The target is aspartate racemase from Bacillaceae.

Target sequence: MKTVGIVGGIGPEATVDYYQSIIYKFQEKIGSKEDLPELFINSINMYKLFNLLTNGETQEVINYLTNAVQKLESVGADFVVMCGNTPHIVFEQIQQKVQVPMISIVEETYLKAQDLRLRKIGLIGTKFTMENDFFYKTIYF

Starting binder sequence: SKYDHLEVAIIQMEDEDGEEYNFIFFNDPNGFDTEFVLYYEDEDGDIVKFEASSVEDALEQIKEYLKENEGVDLSDDYKVLDMDGEEL

The predicted pose of the binder on its target:
Amino acid sequence: MKTVGIVGGIGPEATVDYYQSIIYKFQEKIGSKEDLPELFINSINMYKLFNLLTNGETQEVINYLTNAVQKLESVGADFVVMCGNTPHIVFEQIQQKVQVPMISIVEETYLKAQDLRLRKIGLIGTKFTMENDFFYKTIYF
Amino acid sequence: SKYDHLEVAIIQMEDEDGEEYNFIFFNDPNGFDTEFVLYYEDEDGDIVKFEASSVEDALEQIKEYLKENEGVDLSDDYKVLDMDGEEL
């Protein structure tokens, strides 16, 4: 069984929701509530991250998140997911610096919408996040 | 706004013929950003962009665009769905 590493704390409530969702979907898949998935959560400081972002310190954002992913890699996570949309503006830069496979929740969200056979798909998002090419290219390229 | 707490959702609108128009909503509910952007690929394959002060403002702008440019009359009503397609 593959073990997920979660970069959480972005924010803490979303991380709790994501953790509970993983457990629910695991138990639904196996048909039992008497088993639990094993996983790692590295909960980082959301306010440190956002201060770096608002100050335009993009390389420091990359360094901070890369370090968080490297910790999960070092403890044996088989793949890593970042909770929260905004960190994905530097997703590719982080993935290039680590060996552990990372999964983009933005790309997975779009693939899920396609699995639902939704047509006429547009995007809405907060301006800061959506001004970055990552979301646009993920959906339209 | 009523979307401030959502991380991700599908906002679904219908035209007069019941055709569904779906907008994947990517939010940052713990962020400070109060502005929004909408992207849409129109019938001609052109990608249009709208800057908006709210989700509702963005929806009004695409509604006007589709009426003026594609003759599509979207309903004022919309659904908010989770990523399993279930109404929230």

All structures and outcomes here come from computed predictions of the interface, not from measurements.

The first trial mutates binder phenylalanine 26 to valine in strand 2 and valine 37 to glutamine in strand 3. Predicted binding is weaker, so the parent sequence stays. Both positions keep their backbone hydrogen bonds and Gln37 adds a bond to target Glu131, but Val26 no longer reaches target Val106 and Thr109. The lost packing may outweigh the new bond, though neither mutation is tested alone.

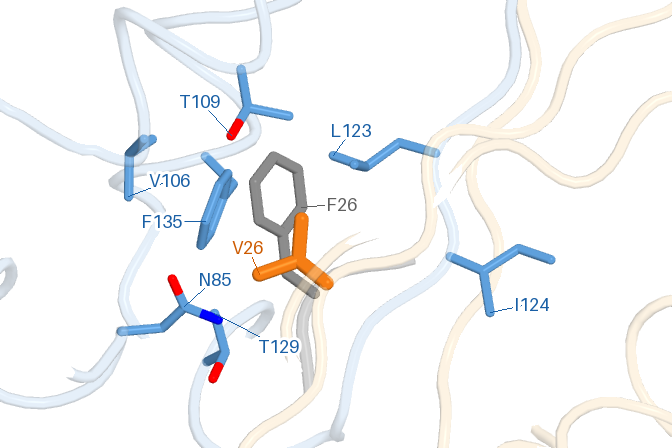
Phenylalanine 26 (gray) to valine (orange), with target residues including Asn85, Val106, Thr109 and Phe135 in blue. Dashes in these pictures mark polar contacts in a single prediction; the text goes by what most predictions agree on, which may be fewer bonds.

Binder isoleucine 11 to leucine in strand 1, with methionine 83 to tyrosine in a loop, leaves predicted binding about level and is not kept. Either residue at 11 only grazes target Ile124. Tyr83 still lies against target Thr109 and Lys112, trading contact with Ala113 for a hydrogen bond to the Glu108 backbone.

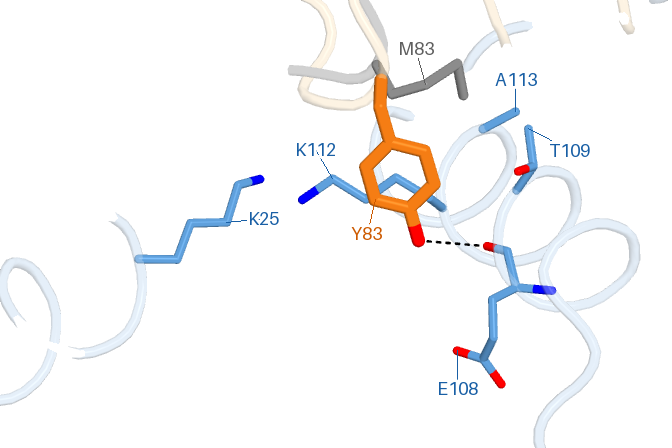
Methionine 83 to tyrosine, with target Lys25, Glu108, Thr109, Lys112 and Ala113.

On its own, methionine 83 to tyrosine comes out behind in the prediction and is dropped. The ring again gives up target Ala113, and now touches Glu108 without a hydrogen bond. Flexible methionine may fit this surface better. The contacts do not explain how binder Leu11 might have offset the cost.

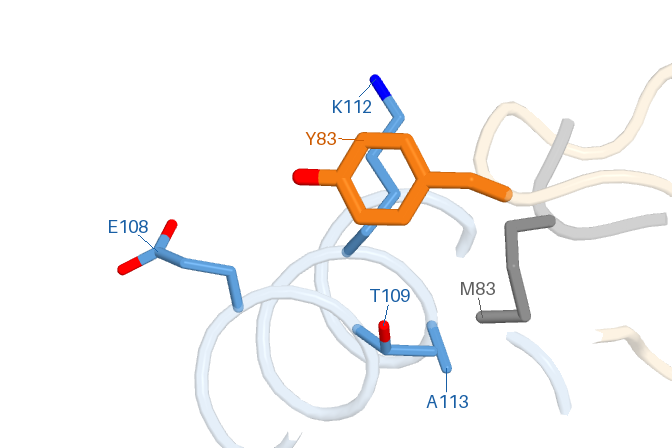
Methionine 83 to tyrosine, with target Glu108, Thr109, Lys112 and Ala113.

Two binder loop mutations, glutamate 35 to tryptophan and methionine 83 to glutamate, are expected to reduce affinity and are discarded. Trp35 retains the backbone bond to target Lys127 but loses the salt bridge and packing there. Glu83 only brushes target Lys112 and Leu116, giving up methionine's packing. Either loss could be responsible.

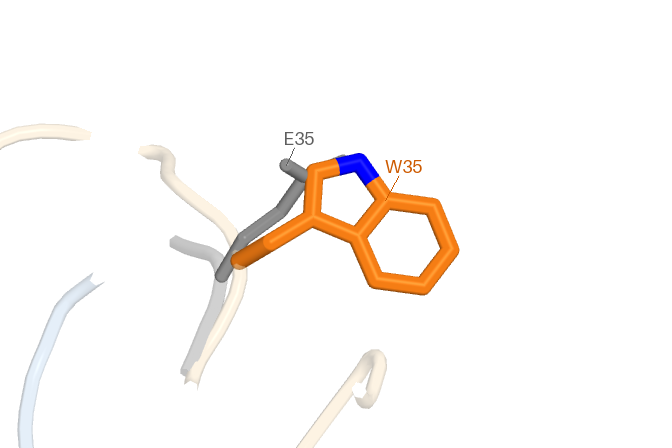
Glutamate 35 to tryptophan, with the old binder overlaid on the new pose and no target residue near enough to draw.

In binder strand 3, phenylalanine 36 to tyrosine and glutamate 41 to leucine are predicted to boost binding, and both enter the parent sequence. Tyr36 covers target Gly125 and Thr126 as phenylalanine did. Leu41 settles against target Tyr140, which glutamate hardly reached. A nonpolar side chain meeting that ring is a plausible source of the gain, but the pair shares the credit.

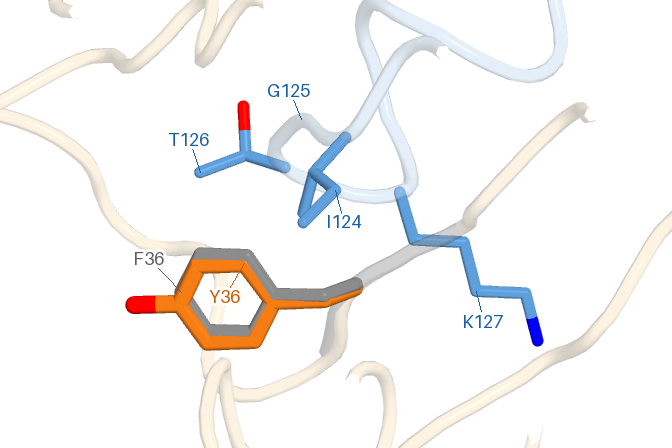
Phenylalanine 36 to tyrosine, with target Ile124, Gly125, Thr126 and Lys127.

On the same strand, tyrosine 39 to phenylalanine is predicted to diminish binding and is set aside. Removing the hydroxyl removes a hydrogen bond to the backbone of target Met130, and contacts with target Tyr136 and Tyr140 also go. The hydroxyl probably helps hold the ring in place.

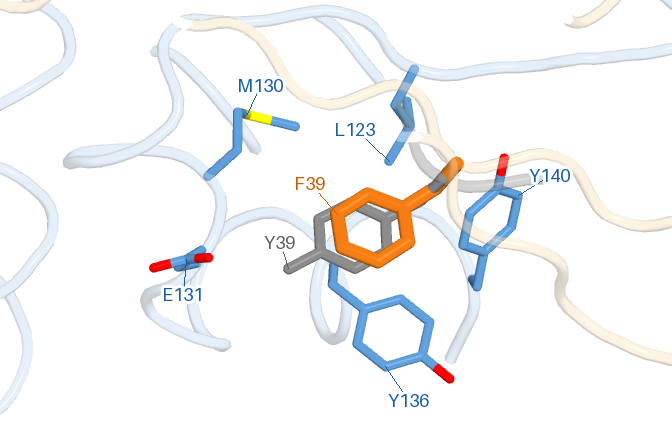
Tyrosine 39 to phenylalanine, with target Leu123, Met130, Tyr136 and Tyr140.

The next trial pairs tyrosine 3 to phenylalanine with glutamate 7 to leucine in the binder's N-terminal loop. It comes out ahead in the prediction and becomes the parent sequence. Position 3 makes no lasting target contact in either form. Where Glu7 rested on target Ala14, Leu7 meets target Tyr18, Cys83, Gly84 and Ile105, keeping its backbone bond to Asn85. This largely nonpolar patch likely prefers leucine to a carboxylate, although Phe3 may also contribute.

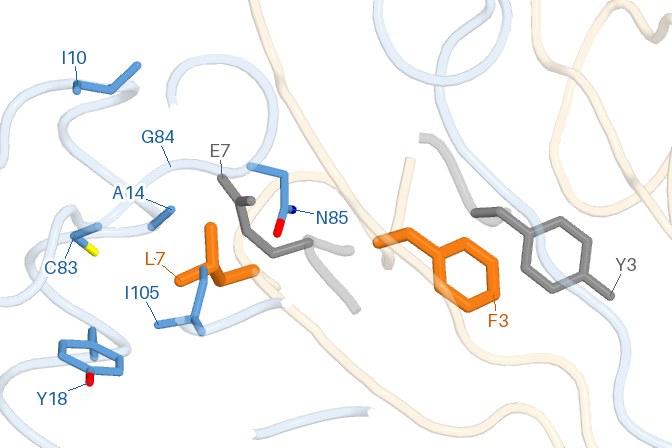
Glutamate 7 to leucine and tyrosine 3 to phenylalanine, with target Ala14, Tyr18, Cys83, Gly84, Asn85 and Ile105.

With binder isoleucine 24 to histidine in strand 2 and glutamate 35 to glutamine in a loop, predicted binding is far weaker, and neither is retained. The binder cannot be placed reliably, so its new contacts are unknown. In the parent sequence, Ile24 nestles among target Thr109, Ile121 and Leu123, while Glu35 pairs with target Lys127. A polar ring in that hydrophobic site and the loss of a charge could both matter.

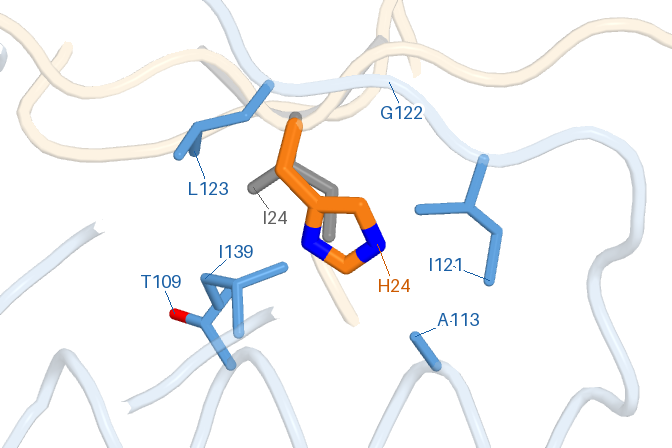
Isoleucine 24 to histidine, with target Thr109, Ile121, Gly122 and Leu123.

A variant carrying phenylalanine 26 to leucine in strand 2 and leucine 59 to alanine in the helix is expected to be a weaker binder, leaving the parent sequence unchanged. Leu26 picks up target Leu123 and Met130 but loses Val106, Thr109 and Ile139. Binder positions 55 and 59 also lose contact with target Ile124. The result again fits a need for a large ring at 26, without isolating it.

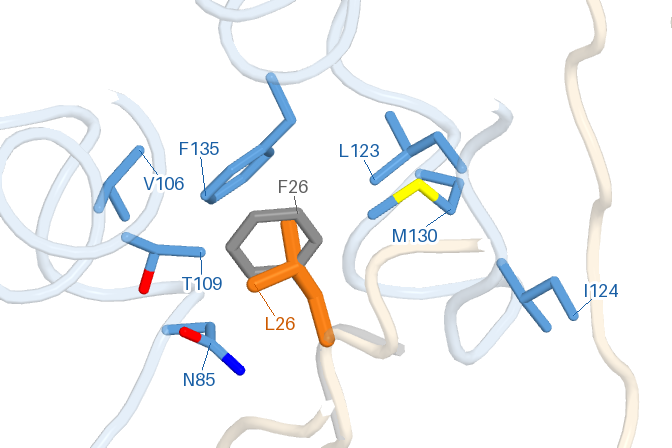
Phenylalanine 26 to leucine, with target Asn85, Val106, Thr109, Leu123, Met130 and Phe135.

Phenylalanine 25 to histidine, in binder strand 2, is expected to enhance affinity and is carried forward. Both rings lean on target Ile124, so the local contact does not explain the gain. The effect may be indirect, as binder Leu7, Asp28 and Pro29 gain packing with target Ala14, Thr126 and Met46, respectively.

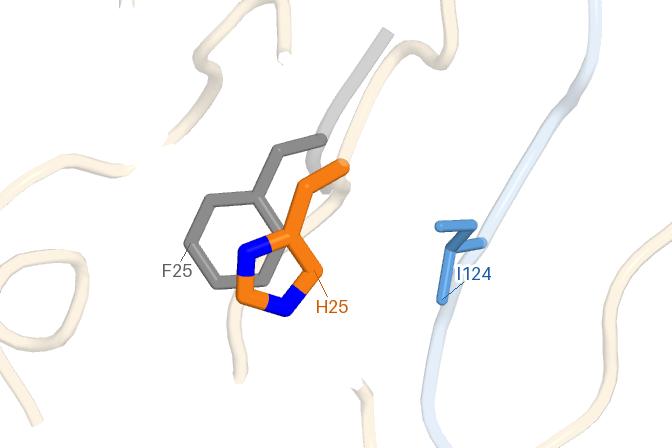
Phenylalanine 25 to histidine, with target Ile124.

Back in the binder's N-terminal loop, leucine 7 to aspartate comes out far behind in the prediction and is dropped. Asp7 hydrogen-bonds to the backbone of target Gly84 and touches Ile105, but gives up Ala14 and Cys83. Burying a charge here probably costs more than the new bond returns, which agrees with the earlier gain when glutamate was replaced.

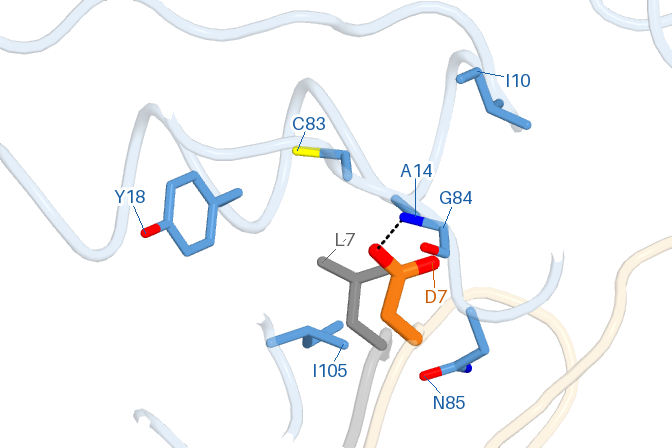
Leucine 7 to aspartate, with target Ala14, Cys83, Gly84, Asn85 and Ile105.

Histidine 25 to leucine in binder strand 2 is predicted to diminish binding, so histidine stays. Leucine also rests on target Ile124, but binder Leu7 loses target Ala14 and binder Asp28 no longer packs against target Thr126. Both contacts arrived with histidine, suggesting that it influences how these loops sit.

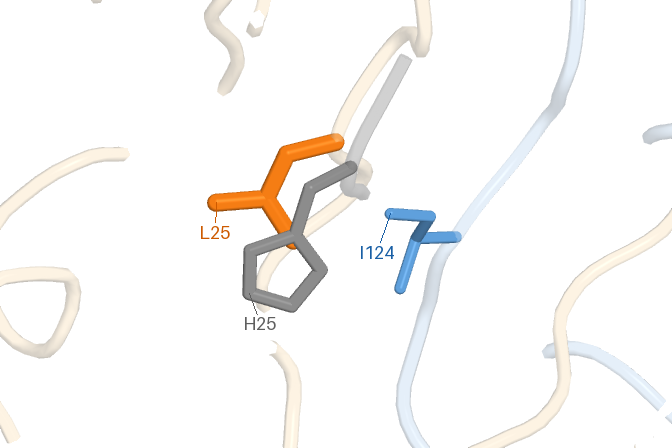
Histidine 25 to leucine, with target Ile124.

Tyrosine 36 to serine, in binder strand 3, makes little difference to predicted binding and is not adopted. Serine merely skims target Gly125, Thr126 and Lys127, so the ring's packing here appears dispensable. That hints that Leu41 mattered more in the earlier pair.

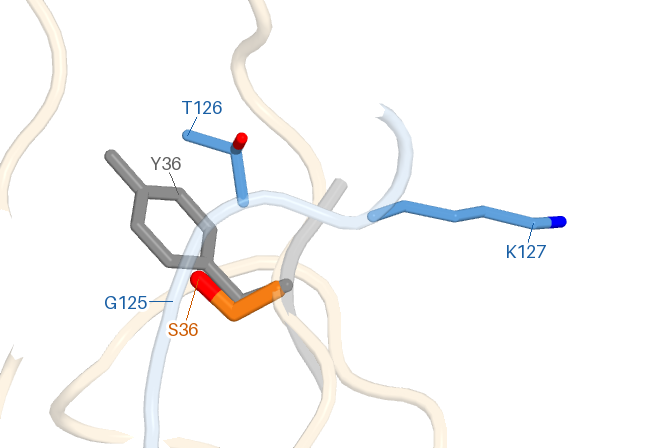
Tyrosine 36 to serine, with target Gly125, Thr126 and Lys127.

In a loop near the binder's C-terminus, aspartate 84 to glutamate leaves expected affinity about the same, and the parent sequence stands. The longer side chain keeps the salt bridge to target Lys25, packs against it and adds a bridge to target Lys112. Such pairs compete with water, which may be why the extra one brings no clear benefit.

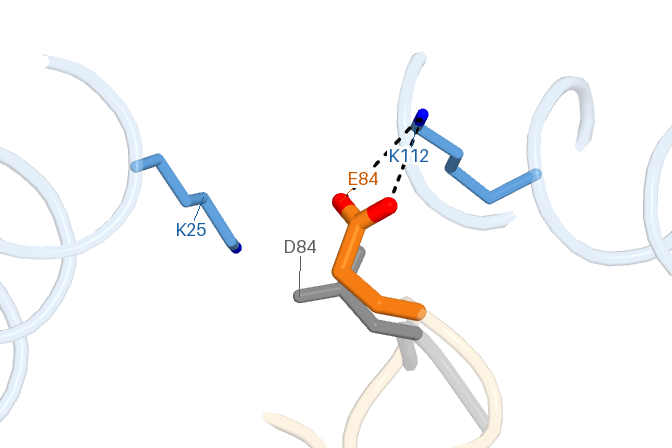
Aspartate 84 to glutamate, with target Lys25 and Lys112.

Binder proline 29 to glycine in a loop and valine 37 to tyrosine in strand 3 come out roughly even in the prediction and are not kept. Gly29 loses most of proline's contact with target Met46 and Phe50, while Tyr37 keeps target Lys127 and Met130 and adds Glu131. The effects may cancel, or both may be small.

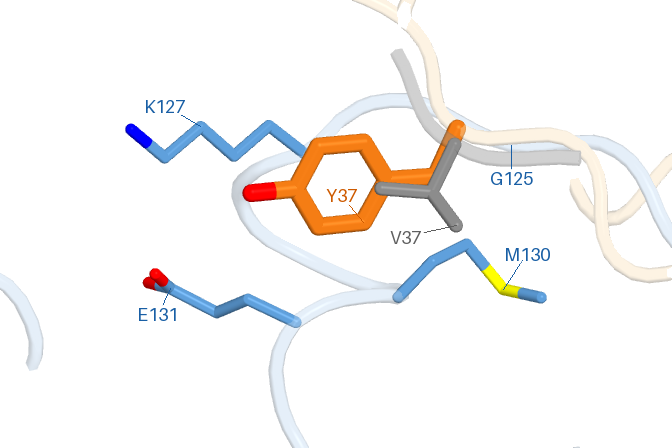
Valine 37 to tyrosine, with target Gly125, Lys127, Met130 and Glu131.

With aspartate 28 to glycine in the same binder loop, predicted binding is essentially unchanged, and aspartate remains. Glycine gives up hydrogen bonds to target Thr86, Thr126 and Thr129. Those bonds may only just repay the cost of stripping water from the carboxylate.

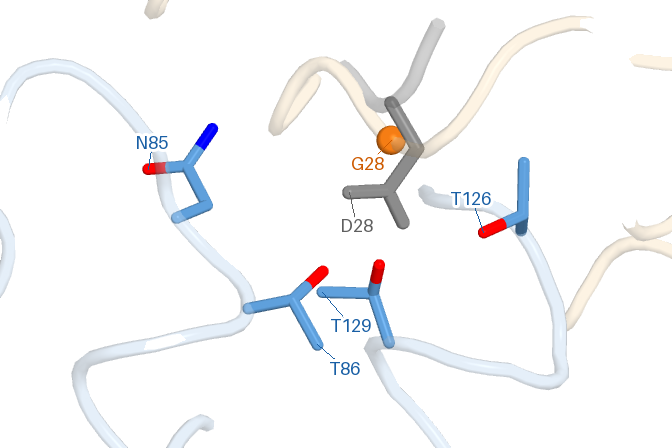
Aspartate 28 to glycine, with target Asn85, Thr86, Thr126 and Thr129.

The best design combines tyrosine 3 to phenylalanine, glutamate 7 to leucine, phenylalanine 25 to histidine, phenylalanine 36 to tyrosine and glutamate 41 to leucine. Its predicted binding is far stronger than the starting binder's, and its interface is modelled with confidence.

Final binder sequence: SKFDHLLVAIIQMEDEDGEEYNFIHFNDPNGFDTEYVLYYLDEDGDIVKFEASSVEDALEQIKEYLKENEGVDLSDDYKVLDMDGEEL

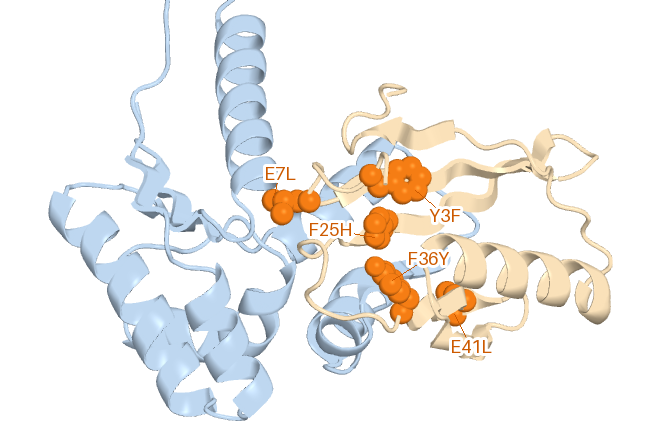
The final complex, with the target pale blue, the binder pale orange and side chains that differ from the start as orange spheres.

The predictions favor a binder whose strands 2 and 3 form backbone hydrogen bonds along target Lys120 to Lys127. On that frame, single mutations support nonpolar leucine at binder position 7, histidine at 25, tyrosine with its hydroxyl at 39 and methionine at 83. Paired mutations suggest, less firmly, hydrophobic isoleucine at 24, a large aromatic ring at 26, glutamate at 35 facing target Lys127 and leucine at 41 against target Tyr140. The binder's ring at 36 and carboxylate at 28 appear optional, and an extra salt bridge at 84 adds little. The predictions disfavor shrinking 26 in either pairing tried, and weigh most heavily against aspartate at 7 and against histidine at 24 combined with loss of the charge at 35.